# Shaping a minibinder against a nucleoside phosphorylase domain protein

The target was a nucleoside phosphorylase domain-containing protein from Campylobacterota. Its binding site was largely helical, with flanking loops, and mixed charged side chains with exposed aromatic ones.

Target sequence: MIYIICALKCEAQAFVDKYKLDKSKKNETVTIVVSGVGKQNMQDVASRVVSEMQNDDTILNVGICAGDESFKIGELVDASKHKLTCLDNEISQRGIYTLVDMESDGFLQATKGIKNSYIFKIVSDHFEPQNITKEFAKSLVFNAIDDINRLLKQKAKK

Starting binder, 64 residues: SDSPERAAARRAVEWFLREGGLSLPFLLDYARSRVANADRDDDDLDGDLNWPLMLEILEELEAA

Modelled complex:
Amino acid sequence: MIYIICALKCEAQAFVDKYKLDKSKKNETVTIVVSGVGKQNMQDVASRVVSEMQNDDTILNVGICAGDESFKIGELVDASKHKLTCLDNEISQRGIYTLVDMESDGFLQATKGIKNSYIFKIVSDHFEPQNITKEFAKSLVFNAIDDINRLLKQKAKK
Amino acid sequence: SDSPERAAARRAVEWFLREGGLSLPFLLDYARSRVANADRDDDDLDGDLNWPLMLEILEELEAA
């Protein structure tokens, strides 16, 4: 099973729409879960999912993030290859951080010891959080799903 | 010239392409999904974007 945890319903609905899932948000291959915003909400939900996982199952944190101008809007980021800083609030100050989200530390805490755990973020803004609508966030995640699936296949071959 | 509804839909399409940075193929794919899922609405999205009109505009842009 692949468990995909998103903070926002609009992010999760991108997967529901792409995979044509019903209201259960799951099929024989994937389960989509909404945590709510922030480290604690993500940690609580991810911990529950971890308690249900089998050894070969995969757990993902997928959502949007802010990035500096070295990243394109819509760019898919693997957090294992970049410095992602998890903050309690959105920021509009440039020049301090490379990539910022609000959930990843909660996910990391809950998934300690899980071999197949990954964090994928899509850059939504260059520290301009006021420009992000739920519709735009959904569109960014929707357009990244095929790339996420390719990355997961590459990781499974190792 | 466009009706007010079509002018608003055109502005939304232009925003996604320019400010949002989405390619035309990706925005077309997303718009088709939004139209196809309109009757199953389980989304908490804000706003009242007219995806049927936006899809028409996107298809015109693709054909041009």

Every structure and binding outcome described here came from computation rather than measurement.

## 1. Phe26Leu and Asp42Trp

By the model's reckoning, Phe26Leu with Asp42Trp bound more strongly than the starting design. In helix 2, Leu26 kept the contact with target Asn143. In the following loop, Trp42 traded salt bridges with target Lys9 and Lys25 for packing against Val16, Asp22 and Lys23. Neither mutation could be credited alone, and both were carried forward.

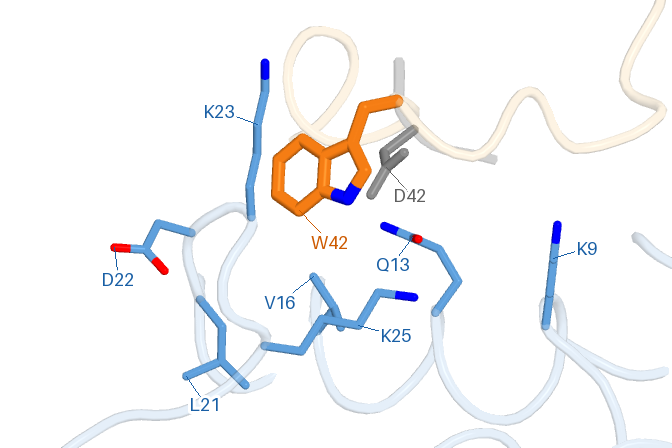
Asp42Trp near target Lys9, Val16, Asp22 and Lys23, with the old side chain gray, the new one orange and target residues blue. Here and below, any dashes link polar atoms that lie close in one sampled model; the text goes by what most predictions agree on, which may be fewer bonds.

## 2. Asp29Ser, Arg40Pro and Trp42Asp

For Asp29Ser, Arg40Pro and Trp42Asp, the prediction was far worse than for the best design so far, with no reliable binding arrangement. The binder's loop residue Arg40 had hydrogen-bonded to target Gln13 and the backbones of Lys20 and Leu21. Proline lacks both arginine's reach and a backbone NH, making it a plausible cause.

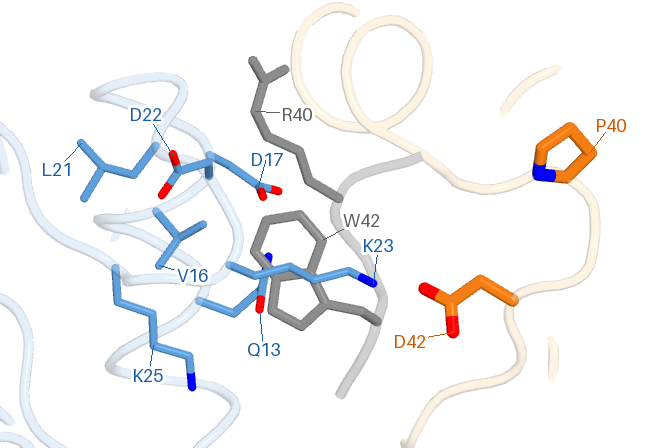
Trp42Asp and Arg40Pro overlaid on the earlier pose, near target Gln13, Leu21 and Asp22.

## 3. Phe16Met and Tyr30Asn

Predicted affinity fell sharply with Phe16Met and Tyr30Asn, and the binder's position became uncertain. Phe16, in helix 1, had lain against target Glu135 and Phe136. Tyr30, in helix 2, had hydrogen-bonded to Glu135 and packed against it, Lys138, Ser139 and Phe142. Losing both rings probably removed too much contact surface.

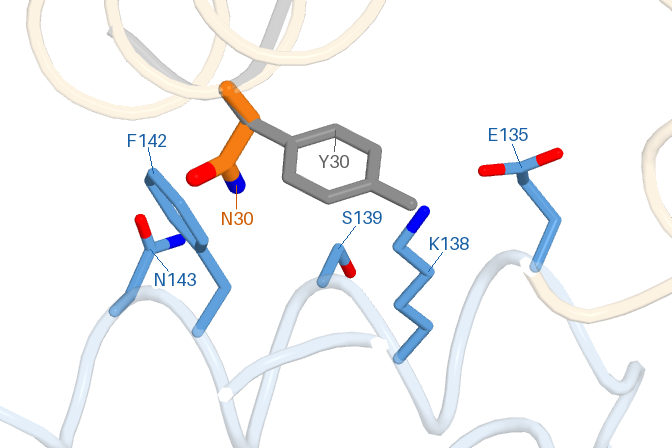
Tyr30Asn overlaid on the earlier pose, beside target Glu135, Lys138, Ser139 and Phe142.

## 4. Phe16Tyr

With the best design so far as the baseline, Phe16Tyr lowered computed affinity. The hydroxyl-bearing ring only grazed target Glu135 and Phe136, where phenylalanine had packed. Binder Leu22 gained contact with target Asn143, but that apparently did not compensate for the looser fit in this background.

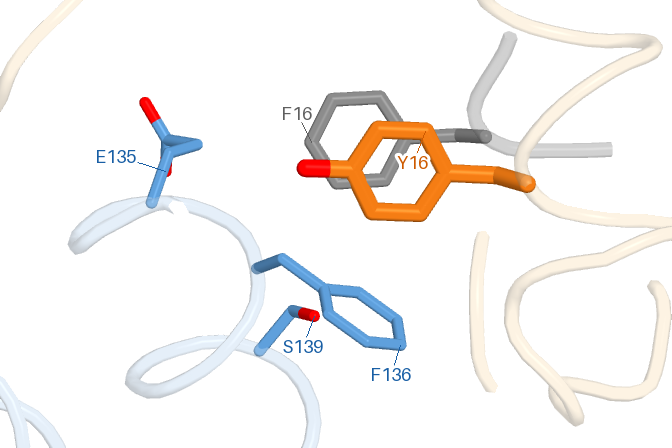
Phe16Tyr beside target Glu135, Phe136 and Ser139.

## 5. Ala36Arg

With Ala36Arg, predicted binding came out much weaker. Ala36, in helix 2, had made no persistent target contact. Arginine brought a positive charge close to target Lys20, and binder Arg40 lost its packing against that lysine, suggesting charge repulsion.

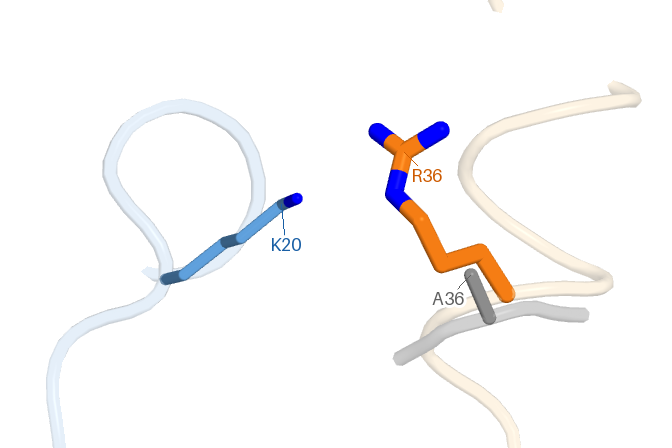
Ala36Arg near target Lys20.

## 6. Arg34Lys and Leu49Gln

The model judged Arg34Lys with Leu49Gln a far weaker binder and could not place it reliably. Both positions had met target Glu135, Arg34 through a salt bridge from helix 2 and Leu49 through packing from the loop. Lysine kept the charge but not arginine's hydrogen-bonding geometry, while glutamine made a nonpolar contact polar. Either could have mattered.

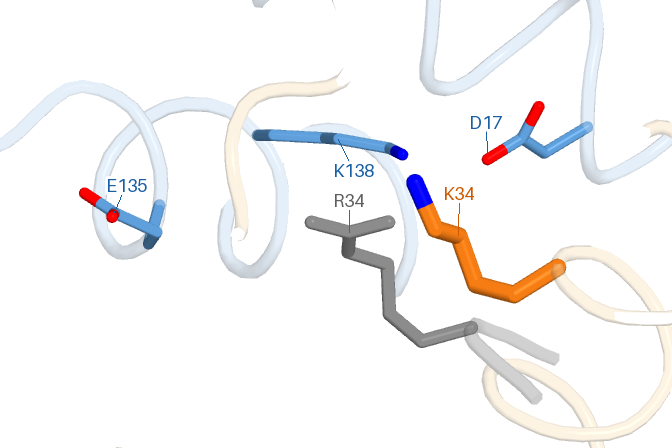
Arg34Lys near target Asp17, Glu135 and Lys138.

## 7. Trp42Met

Trp42Met was predicted to bind far worse. Methionine left tryptophan's patch on target Val16, Asp22 and Lys23 and only brushed Asp17 and Lys138. Binder Asn37 and Arg40 lost hydrogen bonds while Asp44 gained a salt bridge with target Lys134. The loop seemed to have shifted, though these exchanges did not clearly explain so large a drop.

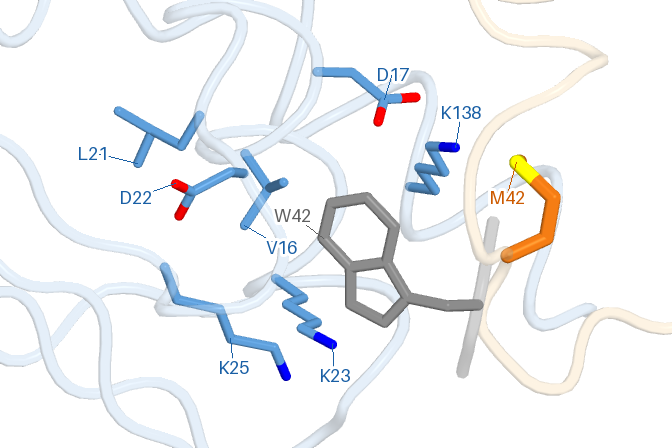
Trp42Met with target Val16, Asp17, Asp22, Lys23 and Lys138.

## 8. Tyr30Trp, Arg34Asn and Trp51Arg

Tyr30Trp, Arg34Asn and Trp51Arg greatly diminished modelled affinity and left no dependable complex. Tyr30, Arg34 and Trp51, the last in helix 3, had all made polar bonds to target Glu135. Replacing them together probably dismantled the network around that carboxylate.

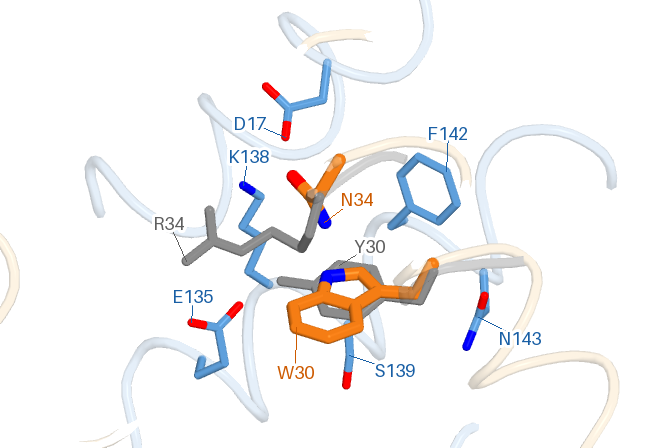
Tyr30Trp and Arg34Asn overlaid on the earlier pose, near target Glu135, Lys138 and Phe142.

## 9. Arg40Tyr

Against the best design so far, Arg40Tyr lowered predicted affinity severely, and no convincing pose remained. This single mutation isolated the value of Arg40. A rigid ring presumably could not reproduce the long, flexible side chain's hydrogen bonds to the backbone of target Lys20 and Leu21.

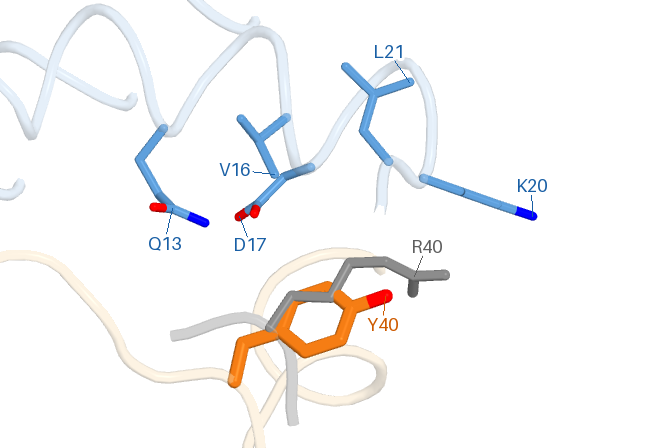
Arg40Tyr near target Gln13, Lys20 and Leu21.

## 10. Phe16Tyr, Glu19Arg and Leu26Gly

With Phe16Tyr, Glu19Arg and Leu26Gly, computed binding came out stronger. In helix 1, Glu19 had made no lasting contact, whereas Arg19 hydrogen-bonded to the backbone of target Ser124 and packed against Phe136, as did Tyr16. Gly26 largely withdrew from target Asn143, while binder Leu22 settled against Ser139 and Asn143, and Gly21 formed a backbone hydrogen bond with target Ile73.

Phe16Tyr alone had been unfavorable, so the gain probably depended on one or both of its companions. All three were carried forward.

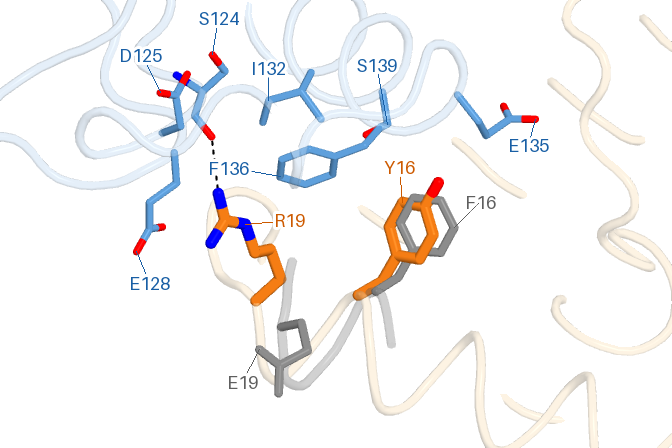
Glu19Arg and Phe16Tyr near target Ser124, Glu128 and Phe136.

## 11. Trp42Leu

By the model's reckoning, Trp42Leu bound about as well as the best design so far. Leucine made no sustained target contact, so tryptophan's packing against Val16, Asp22 and Lys23 appeared dispensable in this background. The mutation was not kept.

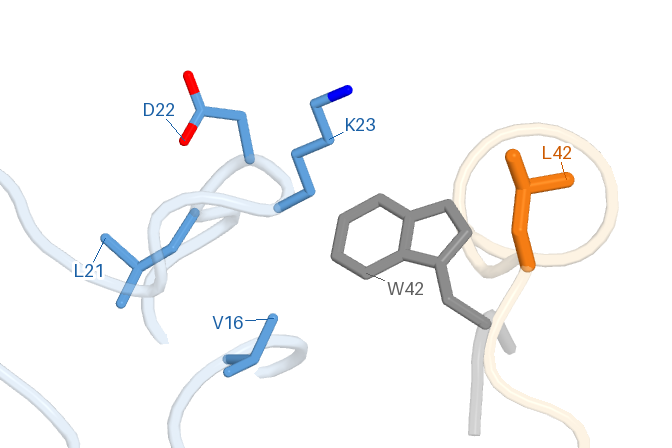
Trp42Leu near target Val16, Asp22 and Lys23.

## 12. Leu49Tyr

For Leu49Tyr, the prediction was worse. Tyrosine packed against target Glu135, which leucine now only skimmed, but binder Trp42 lost contact with target Val16. The larger ring may have nudged the loop out of place.

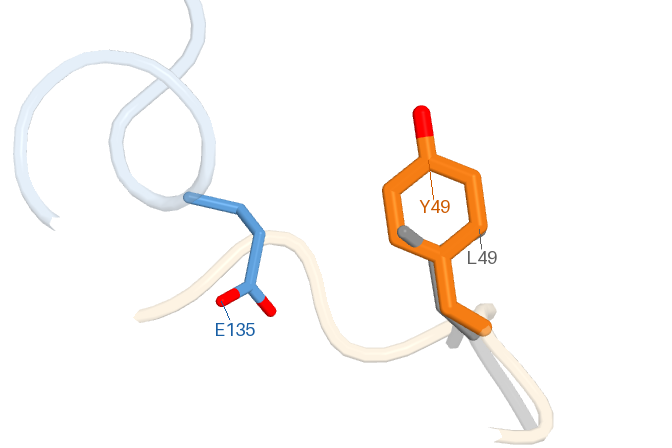
Leu49Tyr beside target Glu135.

## 13. Arg40Ile and Trp51Asn

Expected affinity was greatly diminished by Arg40Ile and Trp51Asn. Isoleucine's side chain could not hydrogen-bond to the backbone of target Lys20 and Leu21. The small Asn51 hardly reached Glu135, losing both tryptophan's packing and its hydrogen bond. Both losses plausibly contributed.

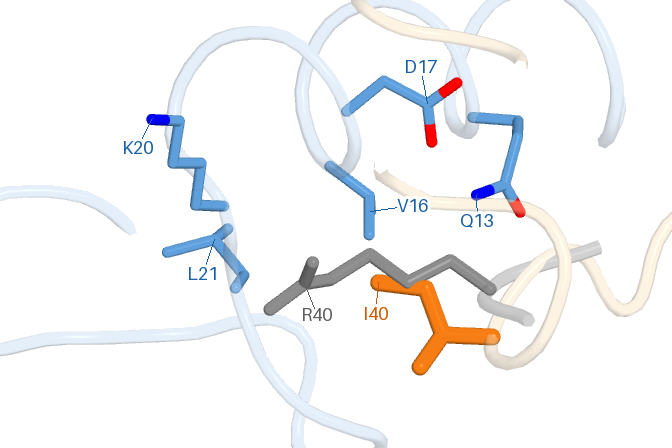
Arg40Ile near target Gln13, Lys20 and Leu21.

## 14. Asp29Pro and Asp46Gln

Relative to the best design so far, Asp29Pro with Asp46Gln sharply lowered predicted affinity. Position 29 still just touched target Phe142, and loop position 46 lost only a faint contact with Lys134. The contacts explained little, although proline could have distorted helix 2 immediately before Tyr30.

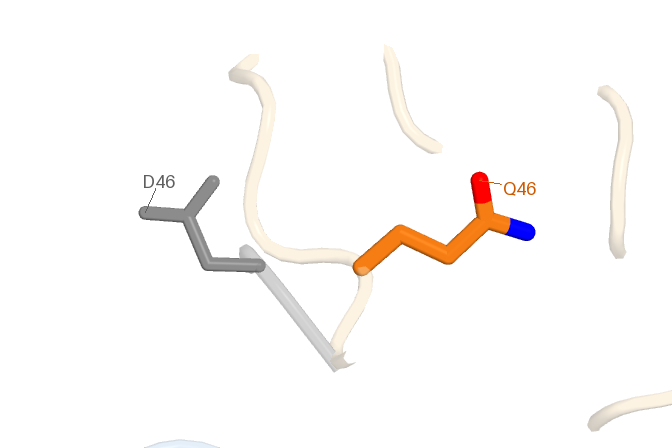
Asp46Gln with the old binder overlaid on the new pose and no target residue close enough to draw.

## 15. Tyr30Lys and Leu49Asp

With Tyr30Lys and Leu49Asp, modelled binding came out far weaker, without a trustworthy pose. Lysine removed the ring spanning target Glu135 to Phe142 and could have been repelled by Lys138. Aspartate risked a similar charge conflict with Glu135.

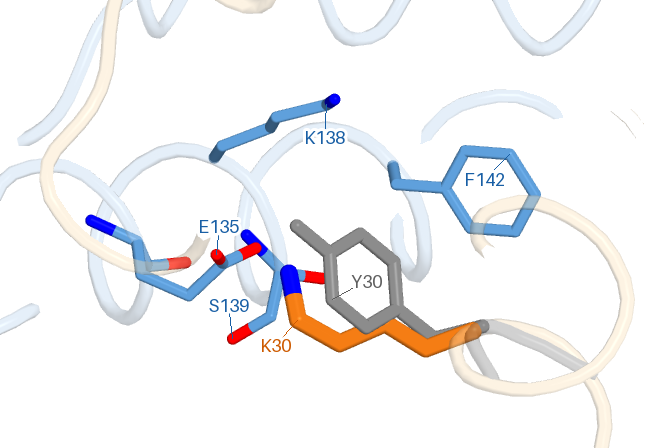
Tyr30Lys overlaid on the earlier pose, beside target Glu135, Lys138, Ser139 and Phe142.

## 16. Trp42Asp

The model rated Trp42Asp a stronger binder than the best design so far. The restored aspartate gave up tryptophan's patch for a salt bridge, packing and a backbone hydrogen bond with target Lys9. Binder Asp43 and Asp44 gained salt bridges with target Lys138 and Lys134, while Asn37 and Arg40 lost some hydrogen bonds.

Matching the acidic loop to these lysines probably outweighed the losses. The mutation was carried forward, and it suggested that the gain in design 1 had come from Phe26Leu or depended on that earlier background.

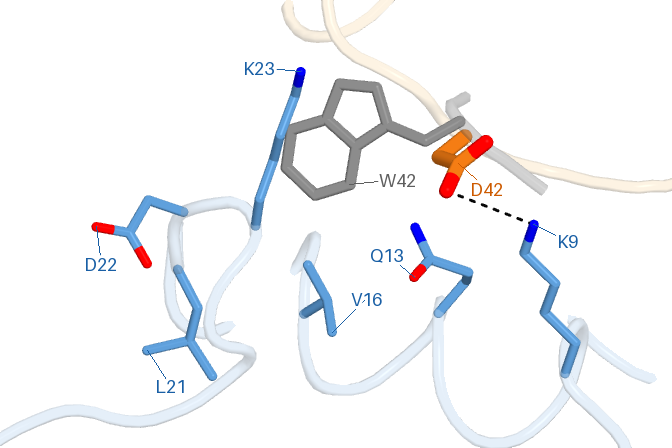
Trp42Asp with target Lys9, Val16, Asp22 and Lys23.

## 17. Arg19Ile, Asn37His and Asp43Leu

Arg19Ile, Asn37His and Asp43Leu were predicted to bind far worse. Ile19 lost arginine's contacts with target Ser124 and Phe136, and the salt bridge it had by then formed with Glu128. His37, in helix 2, loosened the contact with Asp17. Leu43 packed against Lys9, Cys10 and Gln13 but surrendered the Lys138 salt bridge. The added nonpolar contact apparently could not replace the lost charge pairs.

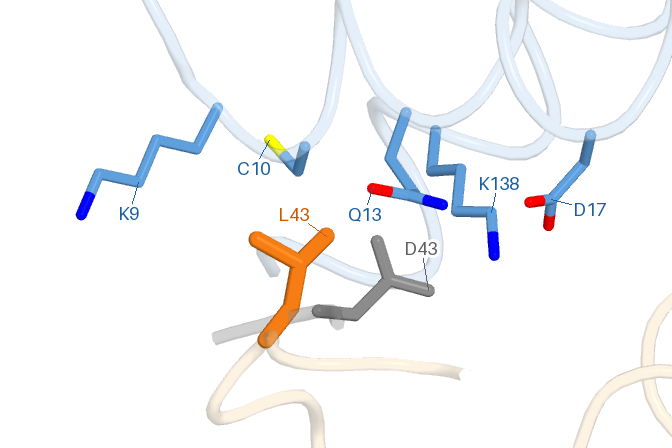
Asp43Leu among target Lys9, Cys10, Gln13, Asp17 and Lys138.

## 18. Asp29Ser

Predicted affinity was retained with Asp29Ser, which was not carried forward. Both side chains only grazed target Phe142, so the charge seemed unimportant here. Together with design 16, this pointed to Arg40Pro as the likeliest problem in design 2, although the backgrounds differed.

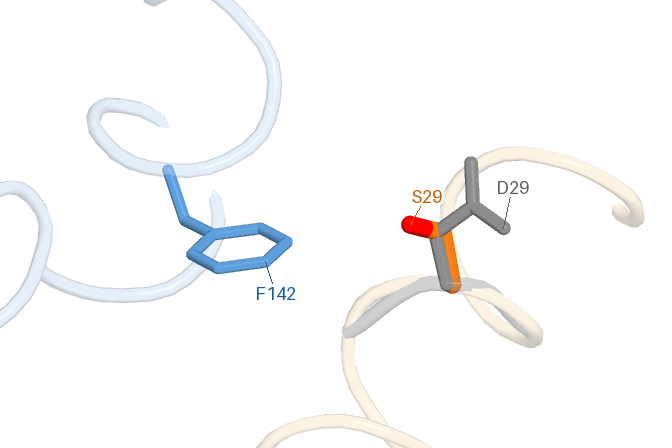
Asp29Ser near target Phe142.

## The final design and what the target favored

Design 16 was the best overall, with a confidently modelled interface and much stronger predicted binding than the start. Its net mutations were Phe16Tyr, Glu19Arg and Phe26Gly.

Final sequence: SDSPERAAARRAVEWYLRRGGLSLPGLLDYARSRVANADRDDDDLDGDLNWPLMLEILEELEAA

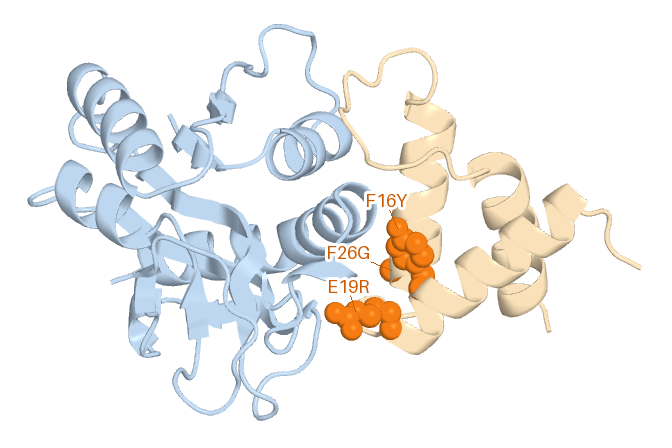
The final complex, with the target pale blue, the binder pale orange and side chains differing from the start as orange spheres.

The predictions favored aromatic packing supported by well-placed charges. Binder Tyr30, Arg34 and Trp51 surrounded target Glu135 with hydrogen bonds and a salt bridge. Every design replacing any of them fared far worse, though always alongside other mutations. Target Phe136 was covered by the rings of Trp15 and Tyr16 and by Arg19, which also reached Ser124 and Glu128. With glycine at 26, binder Leu22 supplied the packing against target Ser139 and Asn143.

In the loop, the predictions favored arginine at 40 to reach the target backbone at Leu21, and aspartates at 42, 43 and 44 facing target Lys9, Lys138 and Lys134. Position 29 tolerated serine, and the preference at 42 depended on the rest of the binder. The predictions argued against a positive charge at 36 near target Lys20, a bulky ring at 49 and, less certainly, proline in helix 2 or nonpolar replacements for the charge pairs.